# Mutating a minibinder against a Cryptosporangium alpha/beta hydrolase family protein

The target is an alpha/beta hydrolase family protein from Cryptosporangium.

Target sequence: MTVLLVHGAGSTIDHNFRKVGWIDLLEAAGHPVIGYHLPGHGDAPPPDMTSGDEVVDDLLGRLEVDGPLDAVGFSAGAQLLAATAAREPARFRRLALLGVGNGVLKPNVVAIRRLADALADEDDPHGVGRLFRRMARSAGNDIDDVRRYLEIPKPPAEPDALAKVDASVLVVLGDKDFNAPADDLVAAFGRARLRMLPGVDHFGLAADVRCLEIVMAFLDGAD

Starting binder: SLDITAEELRALLETPKGRRAFDAFFNFVKAYFGDDFDGFVLPYEDADEYFDNLDFDALTREQIRMIVEFILAMGFLDEDEIEDFLRRLRR

Backbone model:
């Protein structure tokens, strides 16, 4: 089964997945891999979308496989995959959502705005924007393009649409992640489970060996 | 931006949400900046150990602001939650 990977905002396929061993493990297990870069990230063109639905259109337009595929998304990538699944309930067989929780249903638009504004404020030498710009640059991204992606309005999928998703869903979340809890998100899907990892924060999740092992077992059909 | 003292920041970071925010901040800084960032000397690999040894009285106003802005931009707490906390603490 082909596996689609979607990275988090400010990151890339290389930083979230390849350098930590995801792609090598998936290919060794016989999974063809498709990496999707969010608009304005990695090798993707600068964002020209005006809504989250247009980002979903871009993702779907890049898929060349007939029938369902498996997918793994981290953070903003998981949010995009949930929205994609809600629009196309039969698209995914197994869907792993990493580092997300109830905020998929109720996005923290104030915090997202603060992050985007911080990225833009290059005149503040002591501002938090230094941290997020360093992260985005270390992945090789253009700061303005990352900011523009964050500024695209992305209304959450309706719970009724998520309830119709055919996929078996796995939510993996660290207990130290700011996106905790995930009970409402898990309950919104027709077939979902939650794996909480003790001692793991948001930024360490995709590189945690337990996360890799759990998701690999899930994708290989270890229900 | 919020006007918070070092003592008030310590009290905020001792709450469950505040400690998660500090752990995330520590891990972010170590991952992208290493052991020494903007006056934060981070010789420990464990966020709990570093929190226990951090001299909050030595934090500059700019360091305090960066931590608070991180909390807000990541969404650990919103401004109203921090203001409510400070109001209760200052009584």
């Amino acid at each position: 089964m082909t596996v689609l990977l979607v990275h988090g905002a400010g990151s890339t396929i290389d930083h979230n997945f390849r350098k930590v061993g995801w792609i090598d493990l998936l290919e060794a297990a016989g999974h063809p891999v498709i990496g999707y870069h969010l608009p304005g990230h990695g090798d993707a063109p600068p964002p020209d979308m005006t809504s989250g639905d247009e980002v979903v259109d871009d993702l779907l337009g890049r898929l060349e496989v007939d029938g369902p595929l498996d997918a793994v998304g981290f953070s903003a990538g998981a949010q995009l995959l949930a929205a994609t699944a809600a629009r196309e309930p039969a698209r995914f067989r197994r869907l792993a959502l990493l580092g997300v929780g109830n905020g998929v249903l109720k996005p923290n638009v104030v915090a997202i705005r603060r992050l985007a504004d911080a990225l833009a404020d290059e005149d503040d030498p002591h501002g938090v924007g230094r941290l997020f710009r360093r992260m985005a640059r270390s992945a090789g991204n253009d700061i303005d393009d990352v900011r523009r992606y964050l500024e695209i309005p992305k209304p959450p999928a309706e719970p009724d649409a998520l309830a119709k998703v055919d996929a078996s869903v796995l939510v993996v979340l660290g207990d130290k992640d700011f996106n905790a809890p995930a009970d409402d998100l898990v309950a919104a899907f027709g077939r979902a489970r939650l794996r909480m990892l003790p001692g793991v924060d948001h930024f360490g999740l995709a590189a945690d060996v337990r996360c890799l092992e759990i998701v690999m077992a899930f994708l290989d059909g270890a229900d | 931006s919020l006007d918070i003292t070092a003592e008030e920041l310590r009290a905020l970071l001792e709450t469950p949400k505040g400690r998660r925010a500090f752990d995330a901040f520590f891990n972010f800084v170590k991952a992208y900046f290493g052991d020494d960032f903007d006056g934060f000397v981070l010789p420990y690999e464990d966020a709990d150990e570093y929190f226990d040894n951090l001299d909050f009285d030595a934090l500059t106003r700019e360091q305090i602001r960066m931590i608070v802005e991180f909390i807000l931009a990541m969404g650990f707490l919103d401004e109203d939650e921090i203001e409510d906390f400070l109001r209760r603490l200052r009584r």

All structures and binding changes here are a computer model's predictions, not experimental observations.

## Round 1: D23Y

The D23Y variant is expected to bind on par with the reference, which for now is the starting binder. D23, in the binder's helix 2, forms a salt bridge with target K176. Tyrosine gives up the charge pairing but lies against the same lysine, so the new packing may make up for the loss. The aspartate stays.

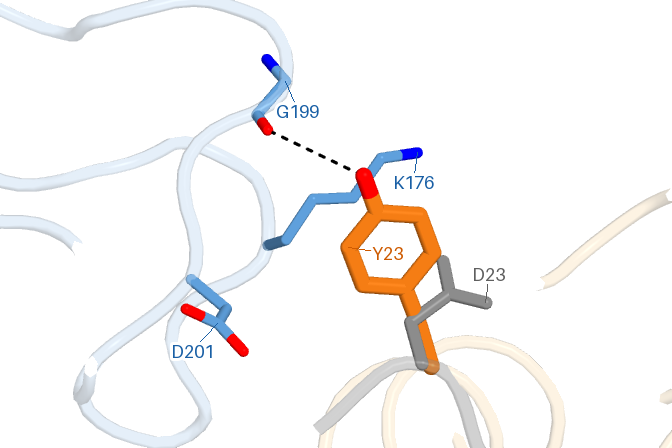
D23Y near target K176, G199 and D201, with the old side chain in gray, the new one in orange and target residues in blue. Here and below, any dashes link polar atoms that lie close in one sampled model; only those that persist from model to model count as bonds in the text.

## Round 2: R65N

It seems from the prediction that R65N binds less strongly than the reference. R65, in helix 4, pairs with target D124, while the shorter, neutral asparagine finds no lasting partner. Binder E62 and M66 also lose their contacts with target H126 and L131, respectively. Binder E69 trades its unfavorable closeness to D124 for a salt bridge with target R114, but that is apparently not enough. We keep the arginine.

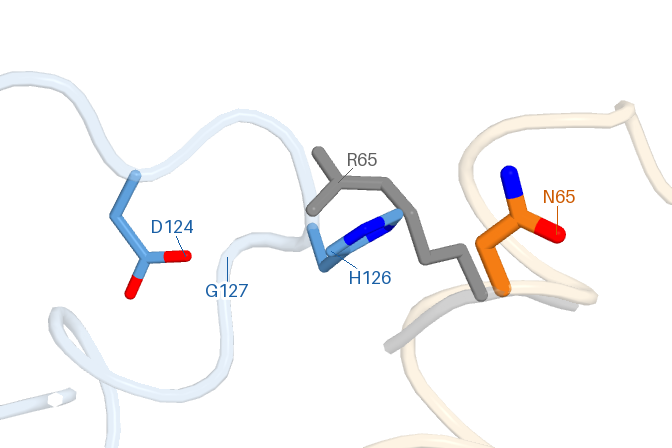
R65N with target D124, H126 and G127.

## Round 3: N27E

Here N27E keeps predicted binding steady. N27, in helix 2, hydrogen bonds to target D201, and glutamate replaces that bond with a negative charge beside another negative charge. You might expect a penalty, and the contacts don't explain its absence. The reference is unchanged.

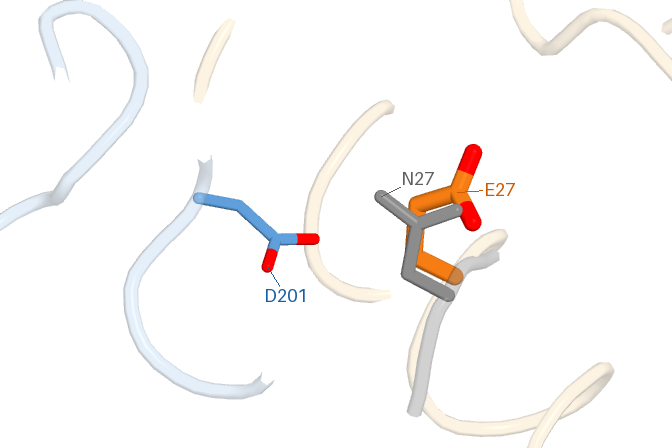
N27E beside target D201.

## Round 4: G75Y

The binder bearing G75Y underperforms the reference by a wide margin in the model. G75 sits in the loop after helix 4 and only grazes target N108 and A111. Tyrosine adds little beyond a glancing contact with target R114.

Meanwhile, binder F25 comes off target L131, binder A73 comes off target F132, and binder Y32 loses its backbone hydrogen bond to target R134. Perhaps the loop needs glycine's flexibility, or the ring shifts the whole binder. Glycine stays.

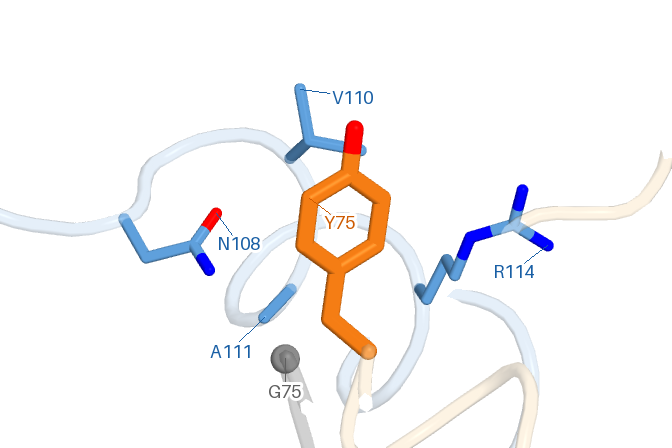
G75Y with target N108, V110, A111 and R114.

## Round 5: M66Q

M66Q is expected to bind far more weakly than the reference. M66, in helix 4, rests against target L131, and with glutamine the model cannot place the binder reliably. The two side chains are similar in length, so the likely problem is putting a polar amide against a hydrophobic surface. The mutation is dropped.

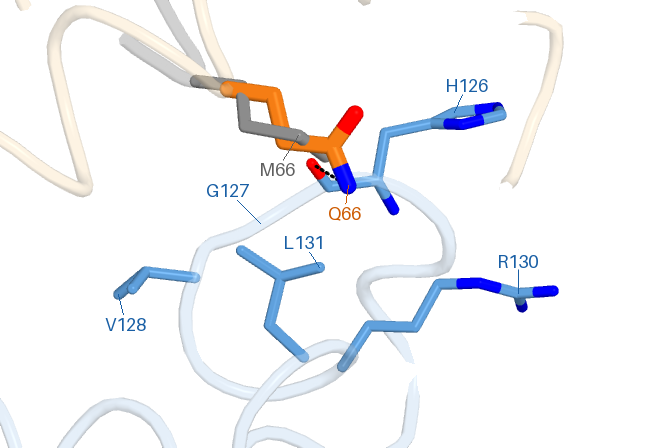
M66Q with target H126, G127, V128, R130 and L131.

## Round 6: V29R

It seems that V29R binds less strongly than the reference, going by the prediction. V29, in helix 2, just brushes target L131, and arginine makes no consistent contact with the target. So small a loss hardly explains the result, though a long, charged side chain might disturb the binder's own packing. Valine stays.

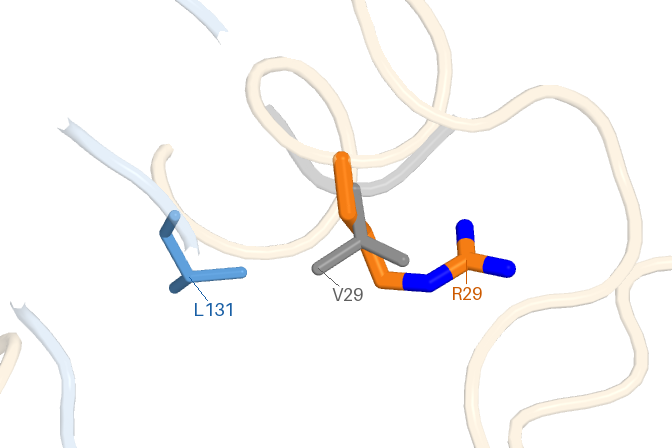
V29R near target L131.

## Round 7: M74L

Here M74L raises predicted binding. M74, at the end of helix 4, nestles against target F132, F178 and F203, and leucine touches the same rings. With the partners unchanged, the gain may come from fit: leucine is just as suited to a nonpolar pocket and has less flexibility to lose on binding. The M74L design becomes the reference.

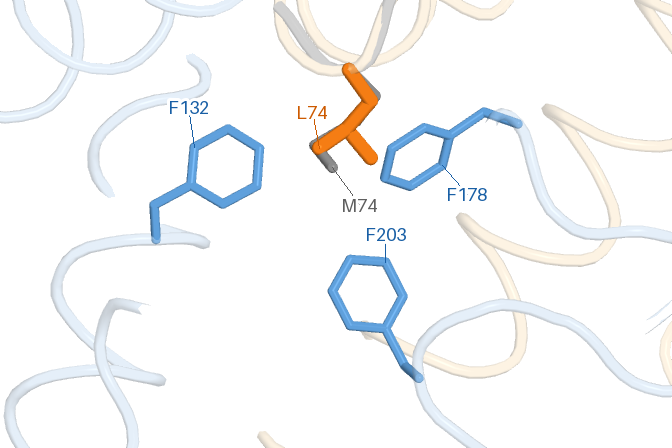
M74L among target F132, F178 and F203.

## Round 8: M66S and A73W

The binder bearing M66S and A73W falls far short of the reference in the prediction. Both positions are in helix 4, where M66 currently contacts target V128 and L131, and A73 contacts target R114 and F132. The variant has no trustworthy bound position, so we cannot read its new contacts.

Serine removes hydrophobic bulk, which could hurt for much the same reason as M66Q, and tryptophan may be too big for the space around alanine. Either or both could be responsible, and neither is kept.

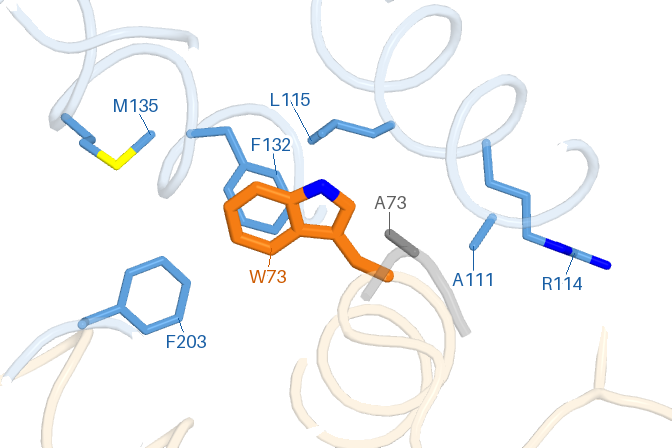
A73W, with the variant laid onto the earlier design's pose, among target A111, R114, L115, F132, M135 and F203.

## Round 9: R65I

R65I is predicted to show much weaker binding than the reference. Isoleucine gives up the salt bridge to target D124 and leans on target H126 instead, while binder N27 gains packing against target D201. Together with R65N, this suggests that the position needs arginine's reach and positive charge, since neither a polar nor a hydrophobic substitute makes up for them. R65 stays.

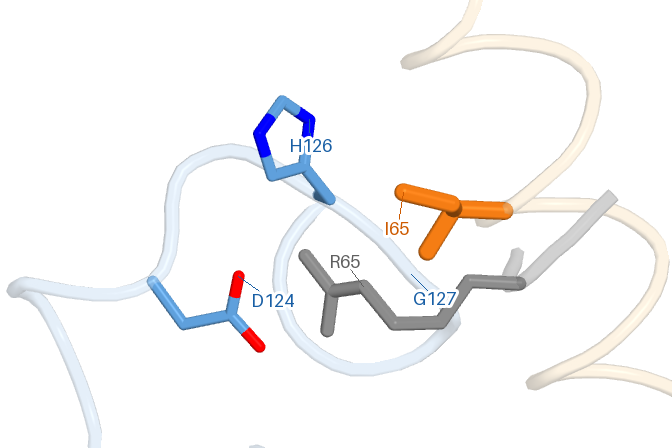
R65I with target D124, H126 and G127.

## Round 10: A73V

It seems from the prediction that A73V binds more strongly than the reference. Valine keeps alanine's contacts with target R114 and F132 and also reaches target L115 and V128. Its extra methyl groups probably fill a small hydrophobic gap beside helix 4. That would be consistent with room for a little more bulk but not for tryptophan, although A73W was never tried alone. The reference now carries A73V and M74L.

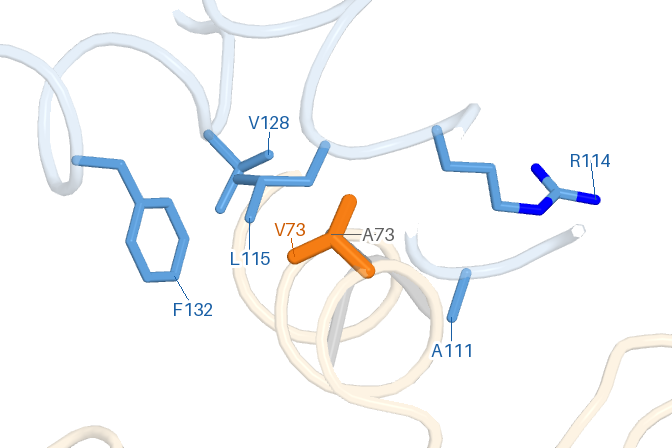
A73V with target A111, R114, L115, V128 and F132.

## Round 11: F25V and L74I

Here F25V and L74I together lower predicted binding sharply. F25, in helix 2, lies against target L131, a contact that the smaller valine fails to hold. At position 74, isoleucine keeps target F178 but loses F132 and F203, perhaps because branching next to the backbone gives it the wrong shape.

Binder F70 picks up target F203 and binder N27 settles against target D201. However, binder Y32 loses its hold on target R134 and S138, and binder M66 leaves target H126. Both mutations remove hydrophobic contacts, so we cannot blame just one. Both are dropped.

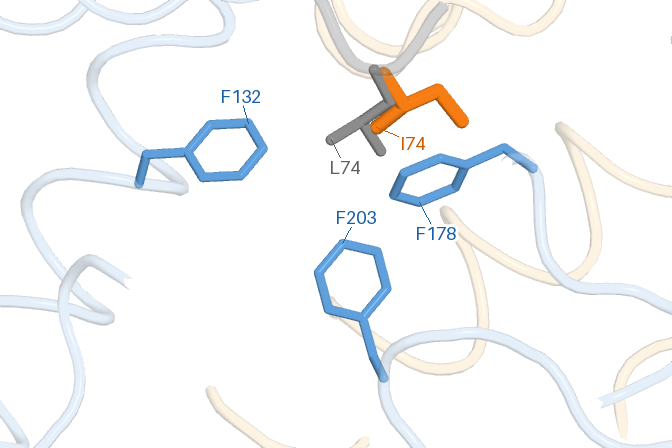
L74I among target F132, F178 and F203.

## Round 12: D23K

The binder bearing D23K is predicted to do far worse than the reference. In this reference, D23 only skims target D201, and lysine has no stable contact at all, so the contacts alone don't account for the drop. Recall, though, that D23 pairs with target K176 in the starting complex. Repulsion between the lysines is plausible, and would fit with neutral tyrosine being tolerated. D23 stays.

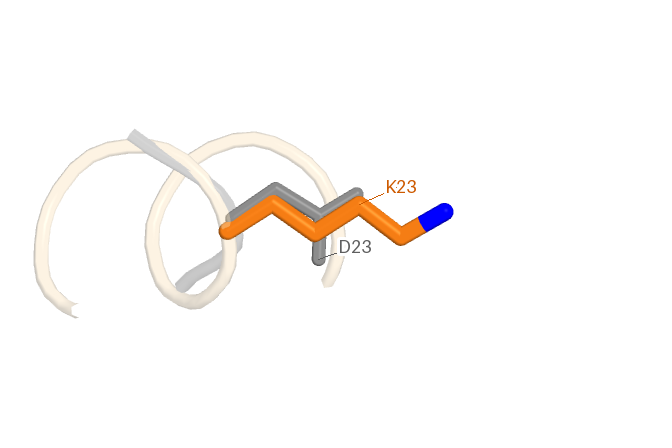
D23K, with no target residue close enough to be drawn.

## Round 13: F33M

F33M is expected to bind on par with the reference. F33, in helix 2, sits against target L131 and R134, and methionine keeps both, although binder Y32 slips off target S138. A sizable hydrophobic side chain appears to be enough here, aromatic or not. With no gain, phenylalanine stays.

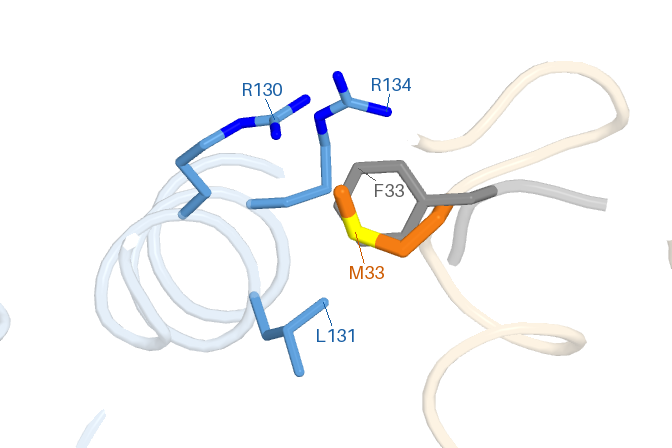
F33M with target R130, L131 and R134.

## Round 14: A24T and Y32H

It seems that the variant with A24T and Y32H binds more strongly than the reference, as modelled. Both positions are in helix 2. A24 hardly reaches target D201, whereas threonine fits against both D201 and F203. H32 retains tyrosine's backbone hydrogen bond to target R134 and its contact with M135, but not with S138. Binder M66 also loses target H126.

Threonine is partly polar and partly nonpolar, which may suit a spot between an aspartate and a phenylalanine. Still, neither mutation is tested alone, so the credit belongs to the pair. Both join the reference.

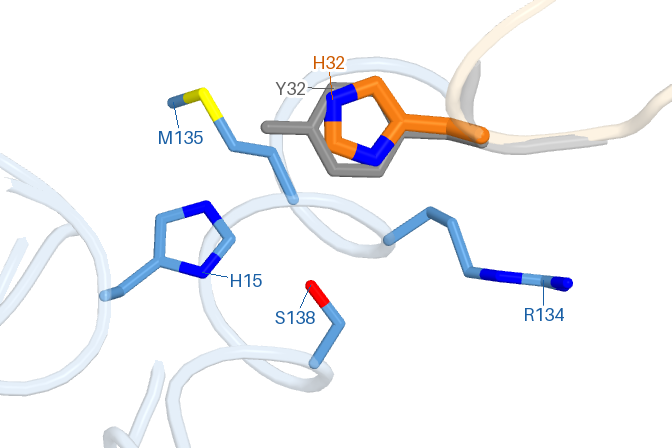
Y32H with target H15, R134, M135 and S138.

## Round 15: E7A

Here E7A leaves predicted binding about the same. Position 7 is in helix 1, and neither glutamate nor alanine engages the target, which probably explains the indifference. Binder M66 loses a contact with target G127 at no apparent cost. The mutation is not kept.

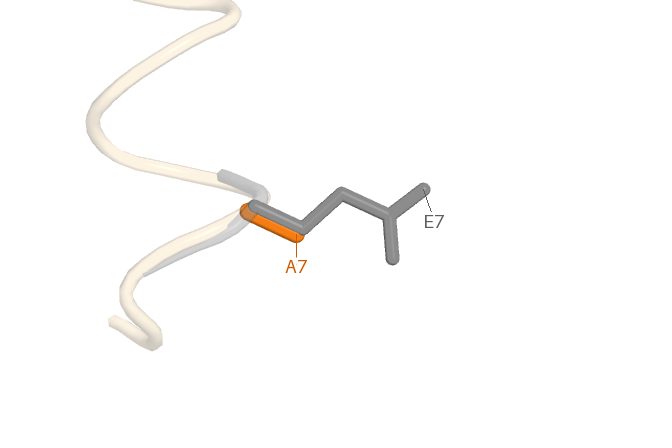
E7A, with no target residue near enough to be shown.

## The final design and what the target wants

The best design is the one from round 14, carrying A24T, Y32H, A73V and M74L. It is predicted to bind far better than the starting binder, and its interface is modelled with confidence.

Final binder: SLDITAEELRALLETPKGRRAFDTFFNFVKAHFGDDFDGFVLPYEDADEYFDNLDFDALTREQIRMIVEFILVLGFLDEDEIEDFLRRLRR

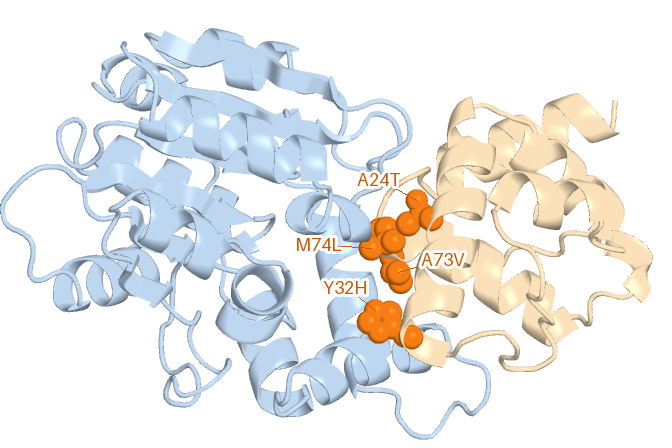
The whole final complex, with the target in pale blue, the binder in pale orange and the side chains that differ from the start as orange spheres.

The predictions favor a closely fitted hydrophobic center, with binder helices 2 and 4 covering target V128, L131, F132, F178 and F203. On the binder, they favor methionine at 66, valine at 73 and leucine at 74, and position 33 accepts phenylalanine or methionine. Binder F25, F28, F37, F70 and F76 complete this surface, though none is tested alone. T24 and H32 are favored as a pair.

Around the rim, the clearest preference is for binder R65 opposite target D124. Binder D23, D38 and E79 pair with target K176, R130 and R114, respectively, although only D23 is varied, and it can give way to tyrosine. Binder positions 7 and 27 tolerate the substitutions tried.

The model argues against a polar residue at binder position 66, losing the arginine at 65, a positive charge at 23 or 29, and a bulky ring in place of G75. It also disfavors M66S with A73W, and F25V with L74I. What it favors are modest changes in size and shape that preserve the existing hydrophobic contacts.